A small protein surface crowded with charges is awkward to recognize. It offers little hydrophobic area to bury, and each polar group that a binder takes out of water needs a new partner. The site considered here, on an ArnR1-like winged helix-turn-helix domain-containing protein from the TACK group, posed this problem with several acidic side chains gathered around a short loop of glycine, alanine and lysine. The binder was a nanobody. All complex structures were predictions, and effects on binding were inferred from how their interfaces scored, with nothing measured.

The target sequence was: MPCVSPDGKPTASGLKTLNAVKDGAKTPKEISEATGQAMYRVRSGLRELVKAEFLTEMSGDYDLTDKAKEVL

The starting nanobody was: EVQLVESGGGLVQPGGSLRLSCAASGFTFSEYVMSWVRQAPGKGLEWIGRILNSGFPLYNPSLKSLVTISRDNSKNTLYLQMNSLRAEDTATYYCARERKGSTILDYWGQGTTVTVSS

Structure prediction before any mutation:
Amino acid sequence: MPCVSPDGKPTASGLKTLNAVKDGAKTPKEISEATGQAMYRVRSGLRELVKAEFLTEMSGDYDLTDKAKEVL
Amino acid sequence: EVQLVESGGGLVQPGGSLRLSCAASGFTFSEYVMSWVRQAPGKGLEWIGRILNSGFPLYNPSLKSLVTISRDNSKNTLYLQMNSLRAEDTATYYCARERKGSTILDYWGQGTTVTVSS
Repeated sequence: MPCVSPDGKPTASGLKTLNAVKDGAKTPKEISEATGQAMYRVRSGLRELVKAEFLTEMSGDYDLTDKAKEVL
Repeated sequence: EVQLVESGGGLVQPGGSLRLSCAASGFTFSEYVMSWVRQAPGKGLEWIGRILNSGFPLYNPSLKSLVTISRDNSKNTLYLQMNSLRAEDTATYYCARERKGSTILDYWGQGTTVTVSS
């Protein structure tokens, strides 16, 4: 289930992850708990969102970029 | 000025329940993740859990069955419900604010003391 569409915008799944991070979840486990998504989907979506520059990652914690704030 | 004031501590018998409150002022409460932390006498700090801006709680797994964290953003208040209390739950309980963009707790209350004893 992709988190970024071909036009470079977040999908519904991508927005769920981004909104959880906006709400204060930082790790894949916290995002999984907050969204109800399975860990493997969360980890895959986080990679897509970082690659698309909606998130940054440092030491396993994720944070929104300015690009993400524009779509939320 | 950021202020966090805990209340609701006291003496409780083993097996009892207690609800702690934390009144927040001086900042936009709903924009901050909040935490509960405790410190037993002579021990280090133990993180109890954190609650996201919207009210979704995340717990220390070892304490998850014993506590419930909630918040009321309209009242700028954070809550900790504790059940089935044991002597080892005797501690000073602190509420604390998370700095935006990190897990660093930048402002702390003075704490409220819970004593579990018969």

Residues are numbered sequentially along each chain, not by an antibody scheme. In the starting model, the binder relied mostly on CDR2. Its Arg50 formed a salt bridge with target Glu30 and a hydrogen bond to the backbone of Gly24, while lying near the like charge of Lys26. Binder Leu52 rested against target Asp23, Gly24 and Ala25, and Asn53 and Ser54 hydrogen-bonded to that aspartate. Along a target helix, binder Phe56 covered Glu33 and Ala34, and Leu58 covered Glu30 and Glu33. Val33 of CDR1 met target Gly24, and Thr103 of CDR3 met Lys26. Each step was compared with the baseline, the best design up to that point.

The first step, I104D in CDR3, was predicted to be neutral. Neither the isoleucine nor the aspartate kept any lasting contact with the target, which probably explains why so sharp a change in chemistry mattered so little. The starting design remained the baseline.

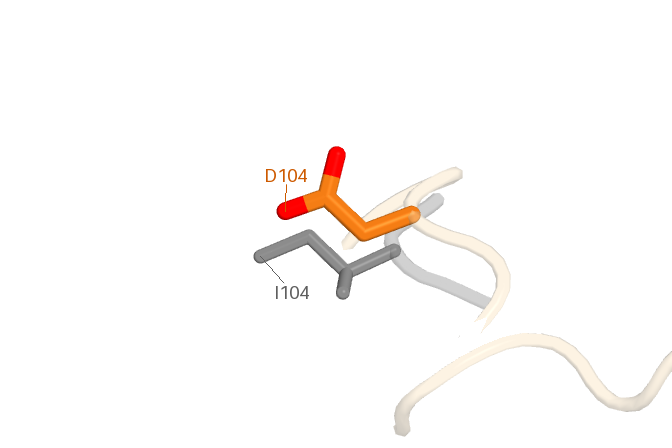
The I104D swap, with the old side chain in gray and the new one in orange; target residues, blue in the close-ups, are too distant to appear here. Each close-up shows one of several predicted models, with close polar atoms joined by dashes; the text counts only contacts that most of the models share.

The second step combined L58F in CDR2 with K100P in CDR3, and the modelled interface improved. Phe58 lay against target Glu30 and Glu33 as the leucine had, perhaps covering their methylene groups better with its flat ring. Position 100 had no stable target contact before or after, but nearby binder Glu98 gained a salt bridge with target Lys26. Proline may have encouraged this by restraining the loop, although neither swap was tested alone and the credit cannot be divided. Both were carried forward.

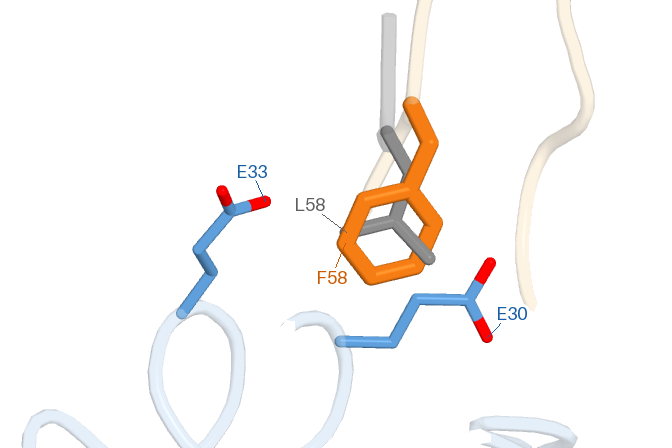
The L58F swap beside target Glu30 and Glu33.

With S54G in CDR2, predicted binding was reduced. The serine had hydrogen-bonded to target Asp23 through both backbone and side chain, whereas glycine held no persistent contact. Since even the backbone bond vanished, the side chain plausibly helped to hold this turn in position against the carboxylate. Ser54 was kept.

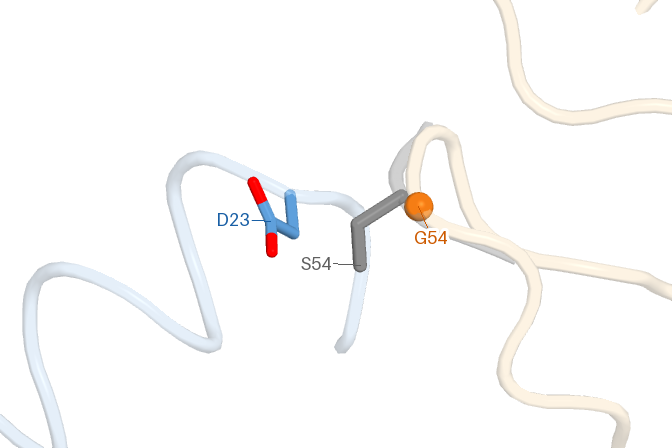
The S54G swap beside target Asp23.

The next swap, V33I in CDR1, underperformed badly in silico. Valine had sat against target Gly24, and with isoleucine the complex could no longer be modelled with confidence. Glycine lets a partner come right up to the main chain, so there may have been no room for an extra carbon, though no reliable structure was available to confirm it. The swap was dropped.

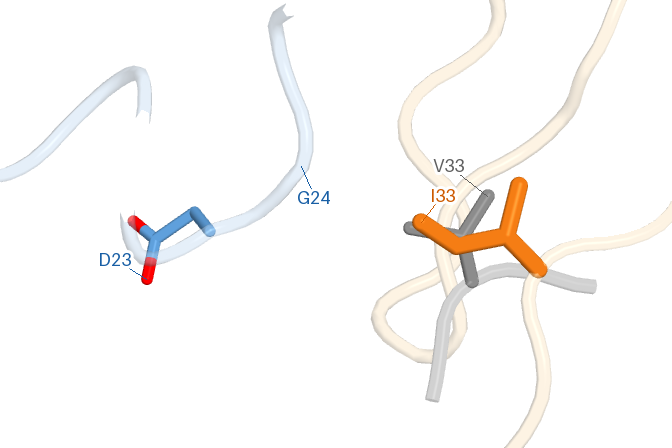
The V33I swap with target Asp23 and Gly24.

Pairing V33W with G101Y in CDR3 was predicted to be strongly deleterious. In the baseline, Val33 met target Gly24, while Gly101 only grazed target Lys26 and Asp63. The variant had no dependable binding geometry. Crowding by tryptophan would agree with the isoleucine result, but the tyrosine could also have contributed, and neither swap was retained.

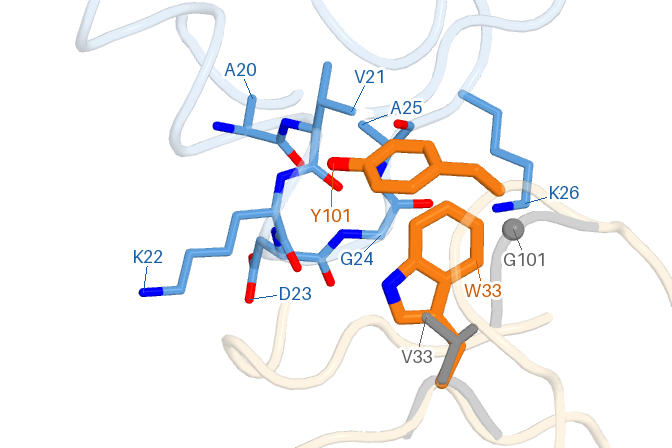
G101Y and V33W laid onto the baseline pose, with the target stretch from Ala20 to Lys26.

When F58H was combined with G101F, the modelled interface deteriorated sharply. The prediction no longer settled on a placement for the nanobody, so only the old contacts could be read. Histidine put a smaller, more polar ring where Phe58 had covered target Glu30 and Glu33, and phenylalanine added bulk near target Lys26 and Asp63. Either could have been responsible, and the baseline stood.

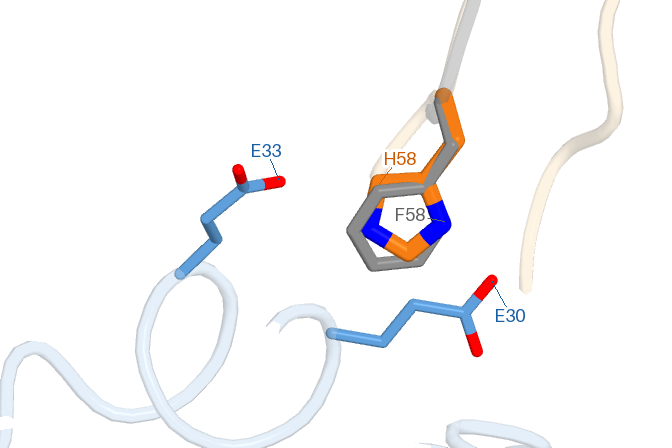
F58H, with the variant superimposed on the baseline pose, beside target Glu30 and Glu33.

F58H then appeared with S102E in CDR3, and predicted binding was greatly reduced. Ser102 had only brushed target Lys26. A glutamate there might have paired with the lysine, yet no trustworthy complex emerged. The swap shared with the previous step cast suspicion on His58, without isolating it. This pair was also discarded.

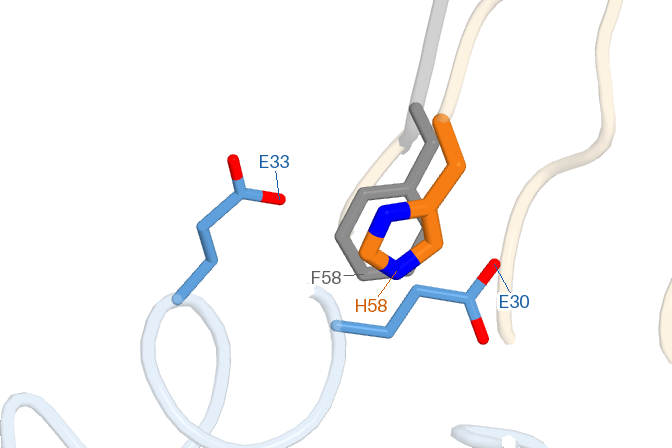
The F58H swap with target Glu30 and Glu33.

On its own, S102H left predicted binding essentially unchanged. The marginal contact with target Lys26 became a hydrogen bond from the binder's backbone. Such a bond makes no direct use of the imidazole ring, which may be why the new side chain brought no clear advantage. Ser102 stayed in the baseline.

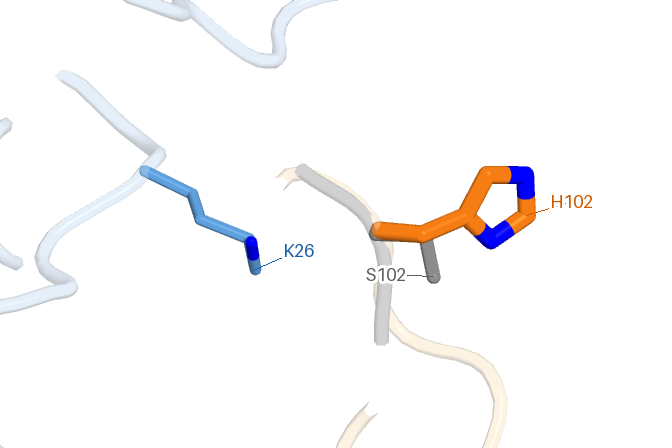
The S102H swap beside target Lys26.

The F58W swap was expected to hurt binding severely. Where phenylalanine had fitted against target Glu30 and Glu33, tryptophan left the arrangement of the two proteins uncertain. Leucine and phenylalanine had both been accommodated here, while variants with histidine or tryptophan had not. This suggested a preference for a fully nonpolar side chain of moderate size, and Phe58 was retained.

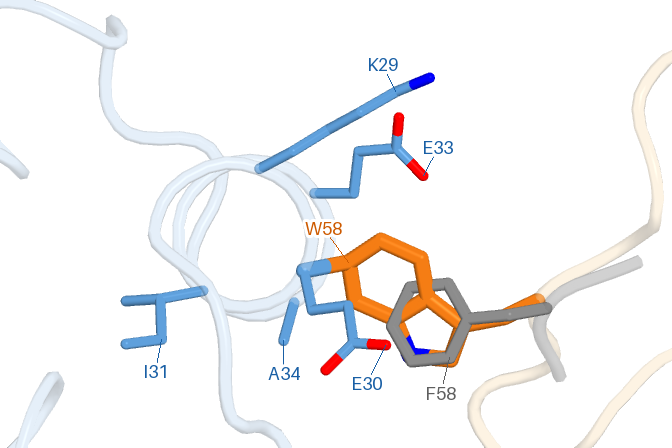
The F58W swap with target Lys29, Glu30, Ile31, Glu33 and Ala34.

R50H, in CDR2, underperformed the baseline by a wide margin in silico. Arginine had reached both the Glu30 carboxylate and the Gly24 backbone of the target. Histidine is shorter and mostly uncharged at neutral pH, and the variant gave no convincing docked structure. Any relief of repulsion from target Lys26 apparently counted for much less than the loss of arginine's reach and charge. The swap was rejected.

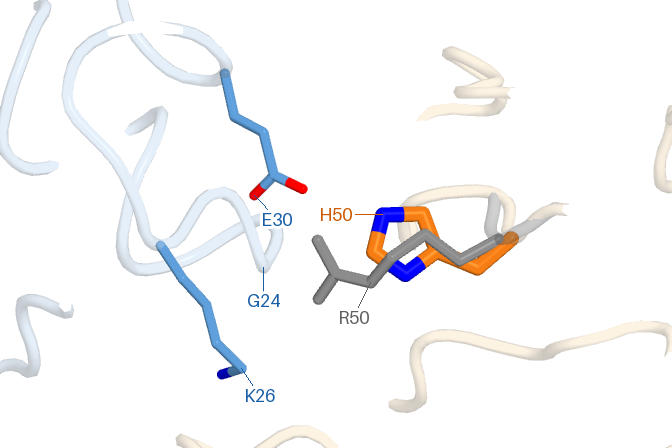
R50H laid onto the baseline pose, with target Gly24, Lys26 and Glu30.

The following step, G101H in CDR3, was predicted to be beneficial. Glycine had scarcely reached target Lys26 and Asp63, but histidine leaned against Asp63 and hydrogen-bonded to it, extending the interface onto a target strand. Imidazole suits a carboxylate because it can donate a hydrogen bond while also supplying a contact surface. Tyrosine and phenylalanine had been tried here only alongside other swaps, so they offered no clean comparison. His101 joined the baseline.

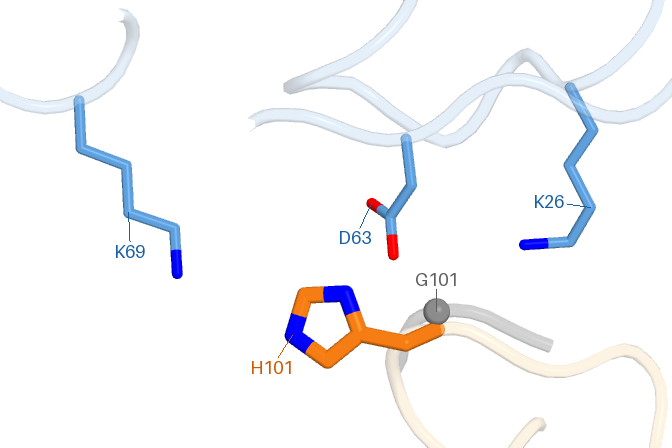
The G101H swap with target Lys26, Asp63 and Lys69.

With N53L in CDR2, the design outperformed that new baseline in silico. Leucine, like asparagine, rested on target Asp23 and shared a main-chain hydrogen bond with it, while binder Val33 eased away from target Gly24. These contacts did not explain the gain. One possibility is that leucine was cheaper to remove from water than an amide with no hydrogen-bonding partner on the target. Leu53 was carried forward.

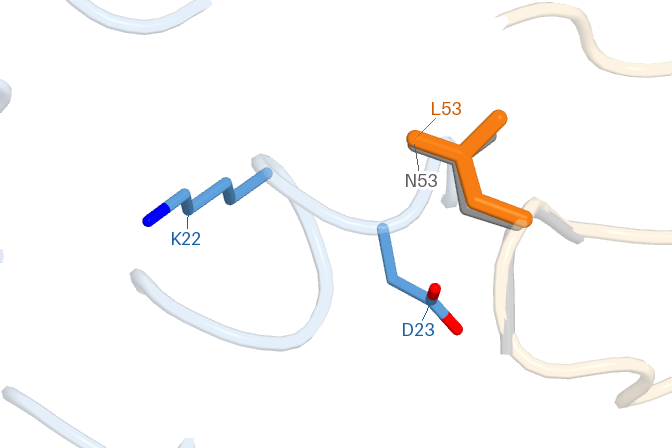
The N53L swap beside target Lys22 and Asp23.

Together, R50L and L52K were expected to hurt a great deal. The first removed the arginine's bonds to target Glu30 and Gly24, along with its packing against Lys26. The second placed a charge where Leu52 had covered target Asp23, Gly24 and Ala25. No reliable complex was obtained, so moving the positive charge along CDR2 did not appear to compensate. Given the R50H result, losing arginine might have been enough, leaving the effect of Lys52 unknown. Neither swap was kept.

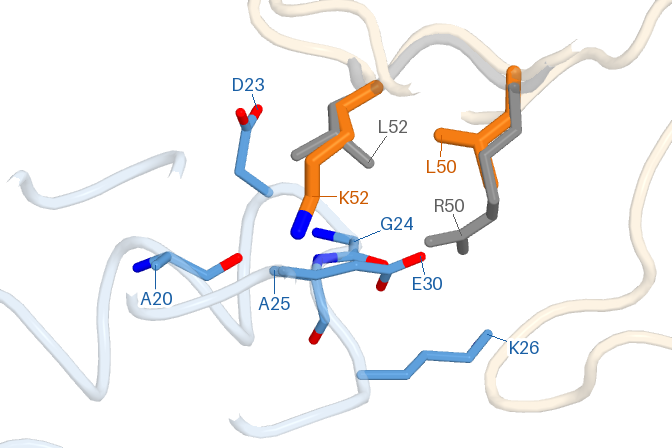
R50L and L52K superimposed on the baseline pose, with target Ala20, Asp23 to Lys26, and Glu30.

Predicted binding was much reduced by V33N. By now Val33 made only glancing contact with target Asp23 and Gly24, yet a polar residue of similar size left the nanobody without a well-defined position. Bulk alone therefore could not account for all the results at this site. Valine's compact, nonpolar shape may have supported the neighbouring binder loops, and it stayed in place.

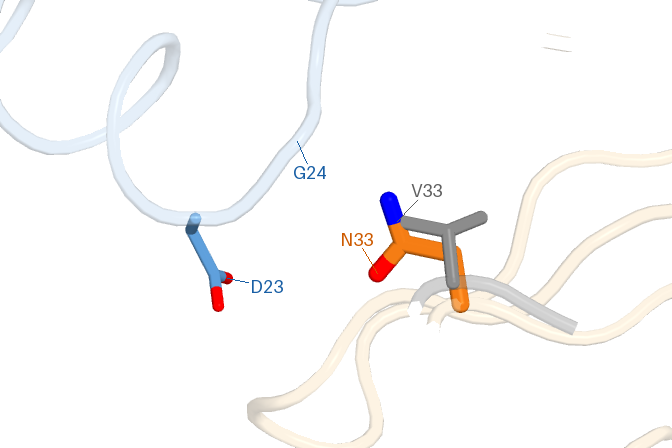
The V33N swap with target Asp23 and Gly24.

The modelled interface deteriorated greatly when S54R in CDR2 was paired with E98D in CDR3. Arg54 kept the backbone hydrogen bond to target Asp23 and replaced the hydroxyl's bond with packing and a salt bridge. Asp98, a methylene shorter than glutamate, lost the salt bridge to target Lys26, and binder Thr103 also came away from that lysine. The losses around Lys26 seemed the likelier cause, but a cost from Arg54 could not be excluded. The baseline was unchanged.

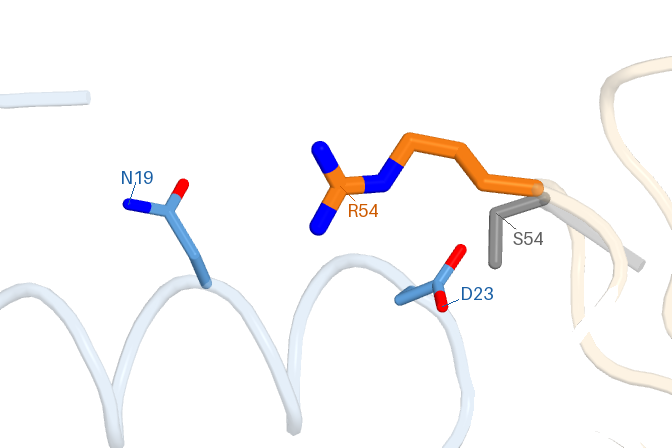
The S54R swap with target Asn19 and Asp23.

The charge reversal E98R was predicted to be highly deleterious. Arg98 lay against target Lys26 without the former salt bridge and hydrogen-bonded to the Gly24 backbone. Binder Arg50 lost its own bond to Gly24 and moved away from Lys26, and a backbone bond that Ser102 had by then formed with the lysine also disappeared. The new arginine thus seemed to displace an existing partner while turning an attraction into a repulsion. Glu98 was retained.

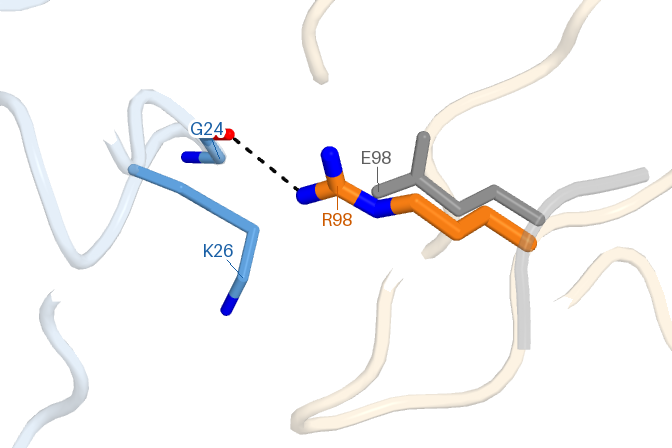
The E98R swap with target Gly24 and Lys26.

The best design overall carried L58F, K100P, G101H and N53L. It far outperformed the starting nanobody in silico, and its interface was predicted with confidence.

Its sequence was: EVQLVESGGGLVQPGGSLRLSCAASGFTFSEYVMSWVRQAPGKGLEWIGRILLSGFPFYNPSLKSLVTISRDNSKNTLYLQMNSLRAEDTATYYCARERPHSTILDYWGQGTTVTVSS

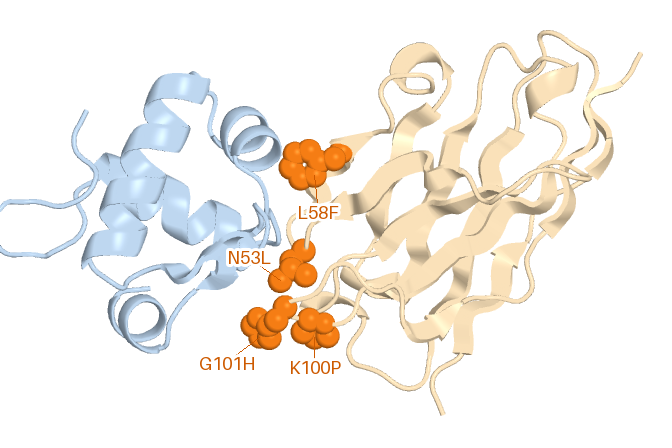
The whole final complex, with the target in pale blue, the binder in pale orange and the side chains that differ from the start as orange spheres.

The predictions favored a binder that gripped the target's Asp23 to Lys26 segment and the adjoining helix with CDR2. Position 50 called for arginine, long enough to link target Glu30 and Gly24, and position 54 did best with serine bonded to Asp23. Around these polar anchors, the favored side chains were nonpolar despite the target's charge: leucines at 52 and 53 against the short segment, and phenylalanines at 56 and 58 along the helix, although 56 was never varied and 52 never alone. In CDR3, the preferred arrangement set Glu98, the Ser102 backbone and Thr103 around target Lys26, with proline at 100 and a hydrogen-bonding histidine at 101 facing target Asp63.

The models argued against replacing Arg50, stripping position 54 to glycine, putting a larger or polar residue in place of Val33, or using tryptophan and probably histidine at 58. Reversing the charge of Glu98 was also disfavored, as, less certainly, was shortening it. On this surface, predicted binding appeared to depend on giving each charge a partner of suitable reach, with closely fitting nonpolar side chains in between.